The target was haloacid dehalogenase from Capnocytophaga.

Target sequence: MKINIIDVCWTLYKSNTTFDFISFVMEKKQRKKYRILNIYIIKSLLVLIGKLLKYDIYRYLYISLLKGFSKIQLEQLANDFYNQVLTNIKIDFSFSLVSTLPKDEEKILCSASLDIIIKEVAVQLGINQYDSSILEFDKNDICTGKLSKDILYKKHILFENKKINYVITDNKSDYDLLKKAERPIILSTKNNMAYWKKKNMKVTYTY

Starting minibinder sequence: MIILAPGVDADDPDFQRALALMREKAKELFGLDADDIEVEVFKFDEDGKIAFNFHLEIKDGWSQHIVYSDGRYVSVDN

Predicted structure:
Amino acid sequence: MKINIIDVCWTLYKSNTTFDFISFVMEKKQRKKYRILNIYIIKSLLVLIGKLLKYDIYRYLYISLLKGFSKIQLEQLANDFYNQVLTNIKIDFSFSLVSTLPKDEEKILCSASLDIIIKEVAVQLGINQYDSSILEFDKNDICTGKLSKDILYKKHILFENKKINYVITDNKSDYDLLKKAERPIILSTKNNMAYWKKKNMKVTYTY
Amino acid sequence: MIILAPGVDADDPDFQRALALMREKAKELFGLDADDIEVEVFKFDEDGKIAFNFHLEIKDGWSQHIVYSDGRYVSVDN
Repeated sequence: MKINIIDVCWTLYKSNTTFDFISFVMEKKQRKKYRILNIYIIKSLLVLIGKLLKYDIYRYLYISLLKGFSKIQLEQLANDFYNQVLTNIKIDFSFSLVSTLPKDEEKILCSASLDIIIKEVAVQLGINQYDSSILEFDKNDICTGKLSKDILYKKHILFENKKINYVITDNKSDYDLLKKAERPIILSTKNNMAYWKKKNMKVTYTY
Repeated sequence: MIILAPGVDADDPDFQRALALMREKAKELFGLDADDIEVEVFKFDEDGKIAFNFHLEIKDGWSQHIVYSDGRYVSVDN
């Protein structure tokens, strides 16, 4: 049986859902001190340090902001984020393509974003399977602010022994997965088209 | 050669009009005759308006031509 692998961030929605969800939570809870992370110089420095250390400091600092929220709270906030934000920023090209995928093939959402959000997207789209990074909770179901599983750069390993029809993604980290697909579908900004051309990969849709 | 992605109906009058415009643009911009065109086409719906994204193979790359049912046309060179 062939599978179809569908990215979420900047593929189905005009959002990096990890950062946008966490920002949504902080604003809803009136915790505005996190906004310092969005100051251009601070963000740029953290991203640069992360590249030098090969550890995504900026992303992990953002995730740490969820420390102390209960799982039930975050599940409700994920539902609110979907209904108030994500529904308004769908990428129509991807939604149309996904609606035409063979019904006898599996559809799998696969995203390095947080399971709390990806699960909500999966439910809303009626897609039974997802793989994602997993937010860590303690024995009382309180978020620790850490990931228990991170699939960033690891998606191709998850499907190593699978027959893959479509891979629909915008993400450069999915290059190895795209090479395995019978029908790779790449979404890209104009700025990123040179990267894909250098990799000898066609960009199907430019936003 | 024209490859139709899932959901594209060759007999759809909107598709045939979009294809005709794309062929004009291919001739105008790249000197390609209709028989020499290598293209894949995707159909999508943007806010209730049908659109066809033609992924045209050109010298040293490809070109995107999106034709909307409301008359809009967008091109992106690679």

All structures and binding changes were computed predictions, not laboratory measurements.

The first candidate carried F42W in the binder's second strand, where Phe42 had rested against the target's Phe93, Ile185 and Thr204. In the model, F42W made the binder stickier toward the target. Trp42 kept Phe93 and Thr204, though not Ile185 in this structure, and its broader ring probably covered this largely nonpolar patch better. The candidate became the parent, the design on which further mutations were made.

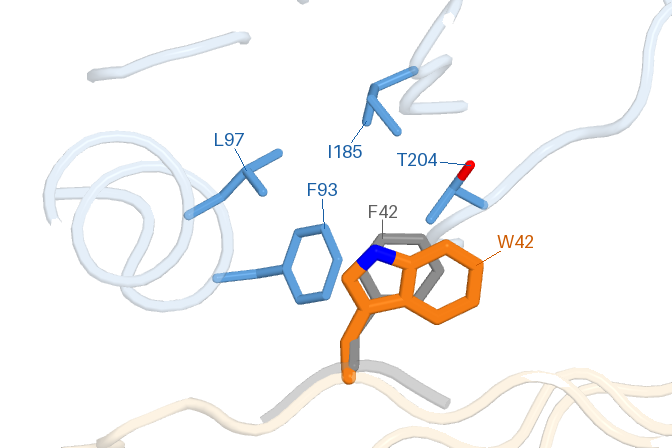
F42W beside target Phe93, Leu97, Ile185 and Thr204, with the old side chain gray, the new one orange and target residues blue. Each close-up shows one of several predicted models, with close polar atoms joined by dashes; a bond that most other predictions lack is treated as absent in the text.

N53E replaced a third-strand asparagine that touched target Phe93 and hydrogen-bonded to the backbone of target Thr204. The prediction suggested a far less potent binder than the parent. No reliable bound arrangement emerged, so the reason is conjecture: glutamate is longer, cannot donate a hydrogen bond and would bring a charge next to an aromatic ring. Asn53 stayed.

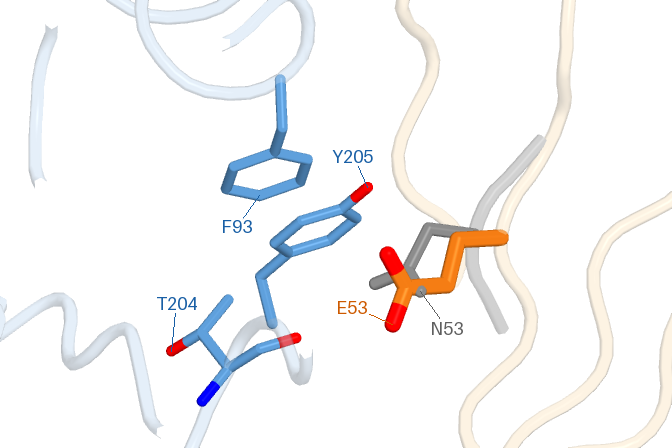
N53E with target Phe93, Thr204 and Tyr205.

H55N lay on the same strand, where His55 leaned on target Lys202 and hydrogen-bonded to the backbone of target Val203. Once it was made, the predicted interaction was strengthened. Asn55 bonded to the backbone at Val203 and Thr204 and sat against Thr204, while binder Trp62 gained contact with Lys202 and a bond to the Val203 backbone. A compact amide seemed to suit this exposed main chain better than a ring. H55N joined F42W in the parent.

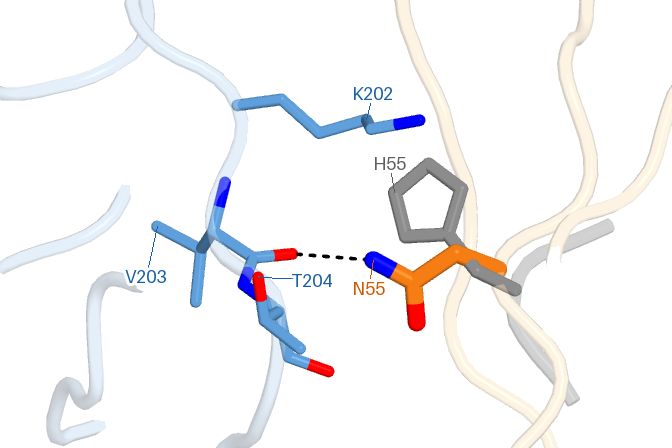
H55N with target Lys202, Val203 and Thr204.

Q64F changed a fourth-strand glutamine that lay against target Tyr205 and Thr206, hydrogen-bonding to the latter's backbone and side chain. Following this mutation, the binder was predicted to bind more weakly. Phe64 touched target Met193, Val203, Thr204 and Thr206 without hydrogen bonds, and binder Asn55 lost its hold on Thr204. The bulky ring may have displaced its neighbour, and it was not kept.

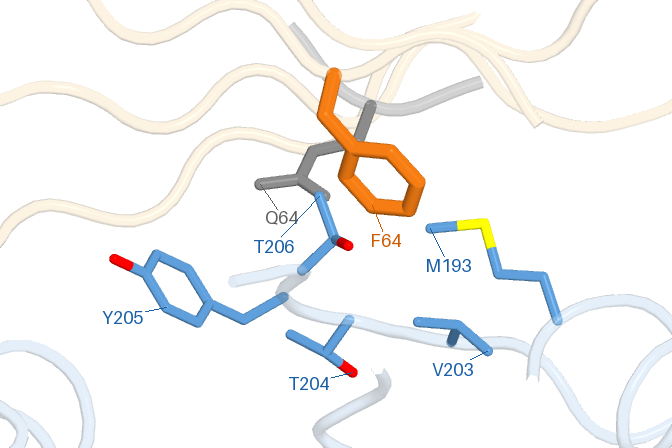
Q64F with target Met193 and Val203 through Thr206.

K43A trimmed a second-strand lysine that only grazed target Ser96. In this binder, the mutation did not appreciably alter predicted binding. Ala43 was equally peripheral, although binder Asn55 picked up contact with target Lys202. The lysine apparently contributed little, and the parent was unchanged.

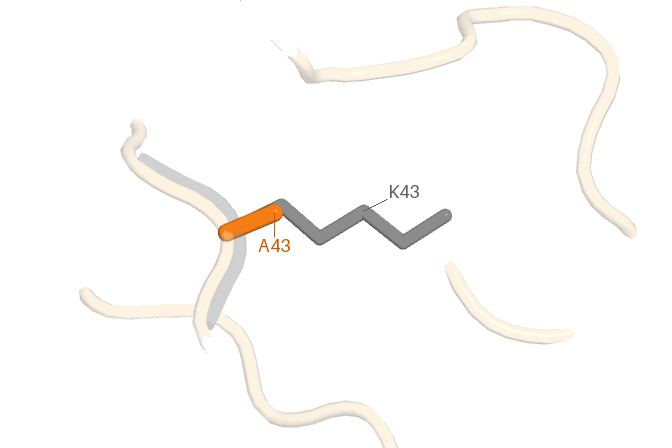
K43A, with no target residue near enough to draw.

H65N altered a fourth-strand residue that had no consistent contact with the target. What it did to computed binding, relative to the parent, was improve it. Asn65 also stayed off the target, but its neighbours shifted. Binder Gln64 gained a bond to the target's Val203 backbone and contact with Thr204, and binder Asn55 met target Lys202. Meanwhile, binder Asn55 and Trp62 lost their bonds to Val203, and binder Glu57 lost a salt bridge to Lys202. The benefit was presumably indirect, perhaps through how the strand sat. H65N was carried forward.

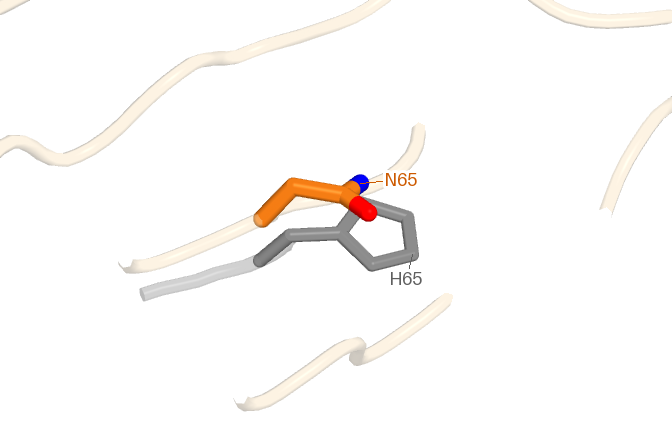
H65N, with no target residue close enough to show.

W62H put a smaller ring in the fourth strand, where Trp62 lay against target Lys202. It rendered the modelled binder far less sticky toward the target and was dropped. His62 merely brushed target Met193 and Val203. Binder Asn55 lost Lys202 and binder Gln64 lost Val203 and Thr204, although Trp42 reached target Leu97. The broad indole probably covered the lysine's hydrocarbon stem in a way histidine could not.

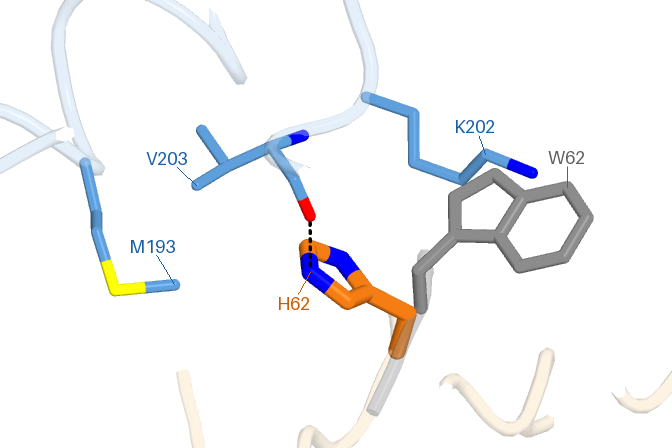
W62H with target Met193, Lys202 and Val203.

G7Q added a side chain to a binder loop where Gly7 scarcely reached target Thr100. The candidate was predicted to be far less potent at binding than the parent. Gln7 settled against Thr100, but binder Gln64 lost target Val203 and Thr204, and binder Ile66 lost target Tyr205. Added bulk, or the loss of glycine's backbone freedom, may have tilted the binder. Gly7 remained.

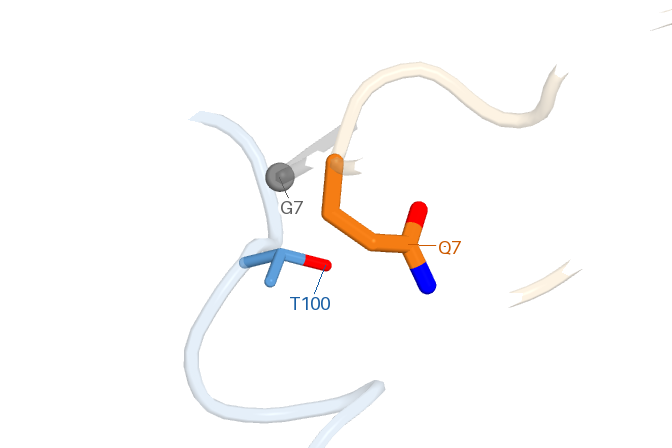
G7Q with target Thr100.

V74K replaced a fifth-strand valine with no lasting target contact. With the lysine in place, the computed interaction was undermined. Lys74 did not engage the target either. Binder Trp42 gained target Leu97, while Asn55 lost target Lys202 and Gln64 lost target Val203 and Thr204. No direct contact explained the result, though valine may have supported the strand better. The parent was retained.

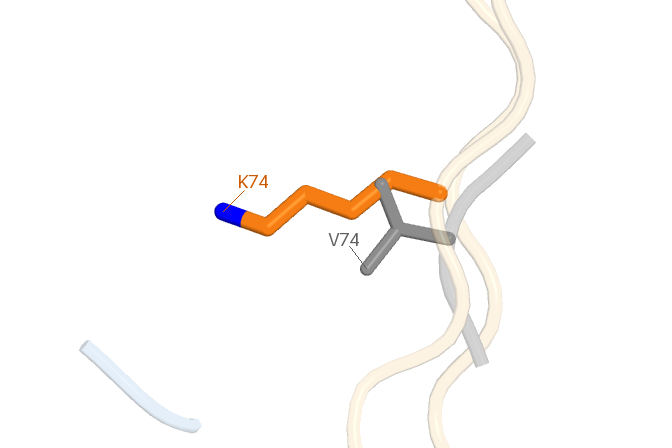
V74K, with no target residue within drawing range.

Q64N shortened the binder glutamine that now lay along target Thr204, Tyr205 and Thr206, bonding to the Val203 and Thr206 backbones and the Thr206 side chain. Following the mutation, the binder was expected to bind far more weakly. Asn64 still bonded to the Val203 backbone and Thr206 side chain but lost the remaining contacts. The shorter amide probably left a polar group in the interface without a snug fit. Gln64 stayed.

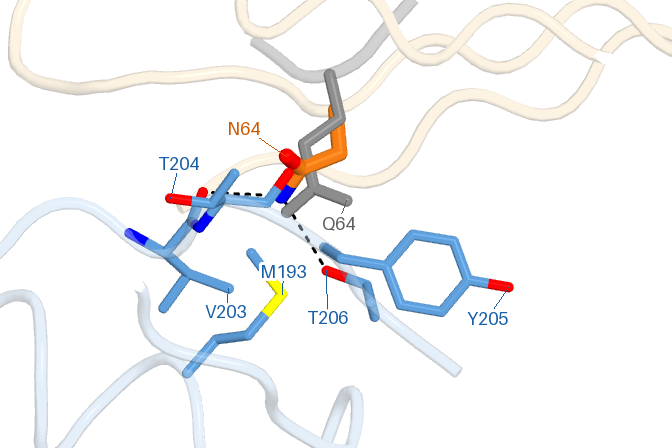
Q64N with target Met193 and Val203 through Thr206.

D45R reversed a charge in the second strand, where Asp45 hydrogen-bonded through its backbone to target Ser96. In this binder, it reduced predicted binding and was discarded. Arg45 kept the bond, but binder Gln64 slipped from target Val203 and Thr204. The local contacts did not explain the decline.

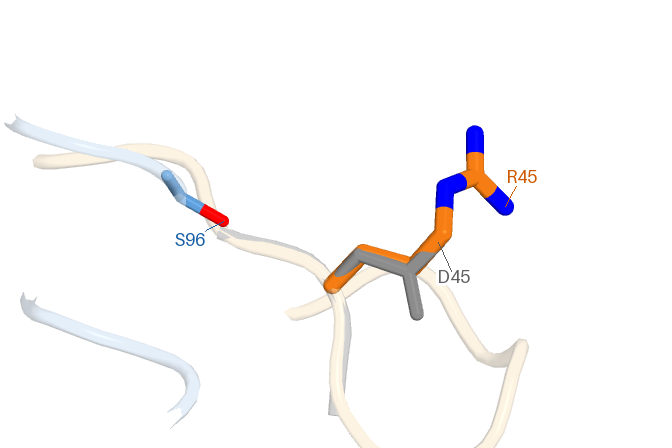
D45R with target Ser96.

E40Q neutralized a second-strand glutamate that formed a salt bridge with target Lys202. Its modelled effect was to reduce binding relative to the parent. Gln40 still hydrogen-bonded to the lysine, suggesting that the charge itself mattered. Binder Trp42 gained target Leu97, but Gln64 lost target Val203 and Thr204, and Ile66 lost target Tyr205. Glu40 was kept.

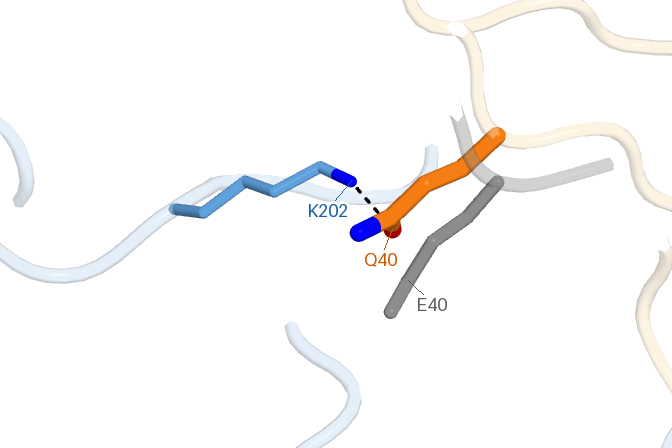
E40Q with target Lys202.

N55K replaced the binder asparagine that nestled against target Lys202 and Thr204 and bonded to the Thr204 backbone. In the prediction, it left the binder far less sticky toward the target. The complex could not be placed with confidence. Plausibly, a long cation fitted poorly where a small amide had served and was repelled by Lys202. Asn55 remained.

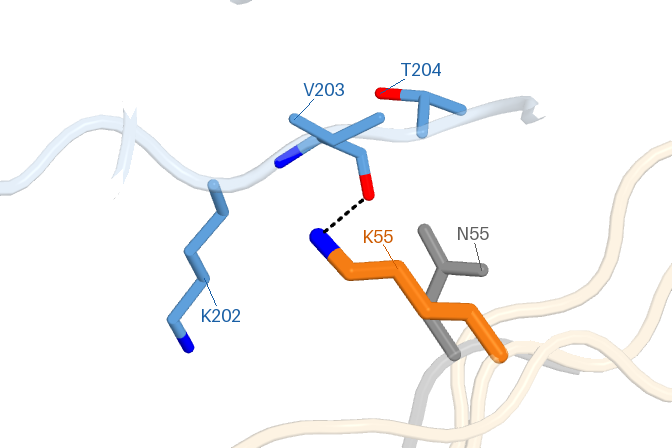
N55K with target Lys202, Val203 and Thr204.

F44I removed a second-strand ring that contacted target Phe93 and Tyr205. The computed result pointed to a far less potent binder than the parent. Ile44 still touched both, along with target Asp92, and binder Trp42 gained target Leu97. However, binder Asn53 lost Phe93 and Gln64 lost target Val203 and Thr204. A branched side chain seemed a poor substitute for a flat ring among aromatics, and Phe44 stayed.

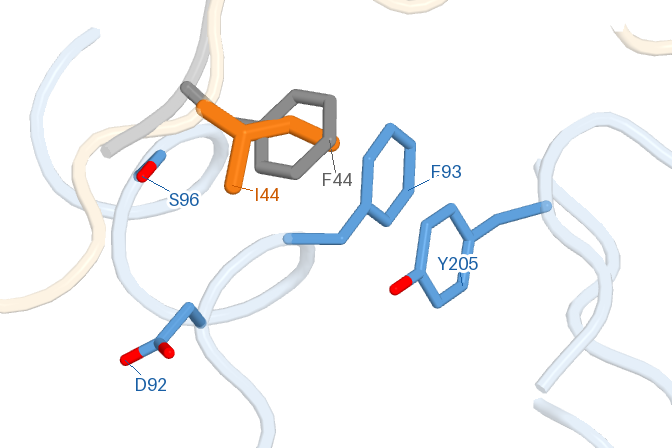
F44I with target Asp92, Phe93, Ser96 and Tyr205.

Q64V exchanged the binder glutamine spanning target Val203 through Thr206 for a small nonpolar residue. Once it was made, the predicted interaction was preserved at about the parent's level. Val64 fitted against Val203 and Thr206 without hydrogen bonds, and binder Val76 gained target Lys190. Compact nonpolar contact apparently could stand in for glutamine's bonds. The mutation was not adopted.

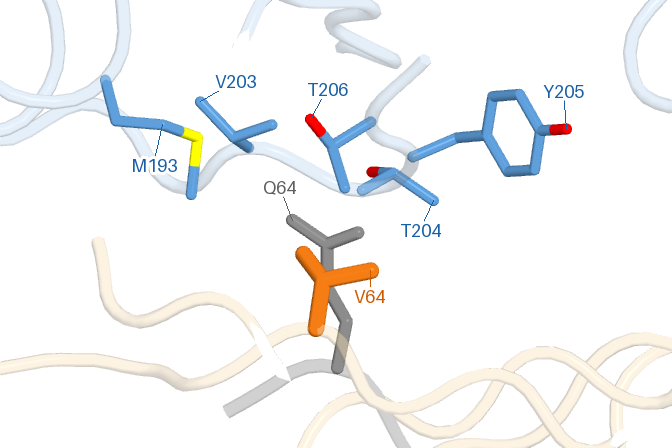
Q64V with target Met193 and Val203 through Thr206.

The best design combined F42W, H55N and H65N. It had a confidently modelled interface and was predicted to bind far better than the starting design.

Final sequence: MIILAPGVDADDPDFQRALALMREKAKELFGLDADDIEVEVWKFDEDGKIAFNFNLEIKDGWSQNIVYSDGRYVSVDN

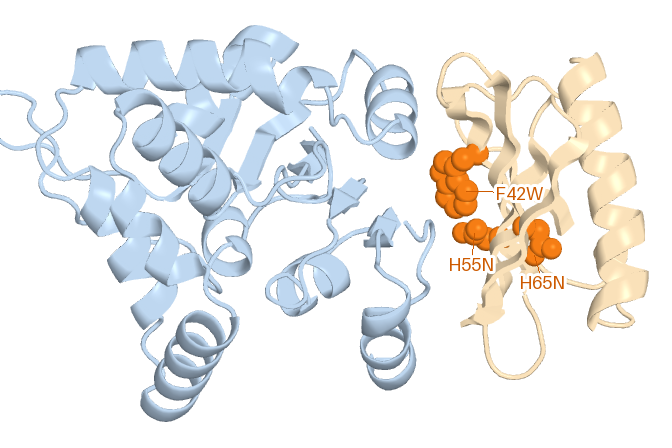
The final complex, with the target pale blue, the binder pale orange and the F42W, H55N and H65N side chains as orange spheres.

Overall, the predictions favored a binder whose strands covered the target's Phe93 and its Lys202 to Thr206 loop. They preferred large aromatics: Trp42 against target Phe93, Ile185 and Thr204 in the final model, Phe44 against target Phe93 and Tyr205, and Trp62 against target Lys202. They also favored small neutral amides at binder positions 53 and 55, bonding to the Thr204 backbone, and a negative charge at 40 opposite Lys202. Binder position 64 accepted a closely fitting glutamine or valine, but fared worse with phenylalanine and far worse with asparagine.

Away from the central contacts, the predictions favored Asn65 and keeping Gly7, Asp45 and Val74 in the binder. They argued against long charged residues at 53 and 55, smaller side chains at 44 and 62, and gaining a local contact at the expense of the hold on the target's loop.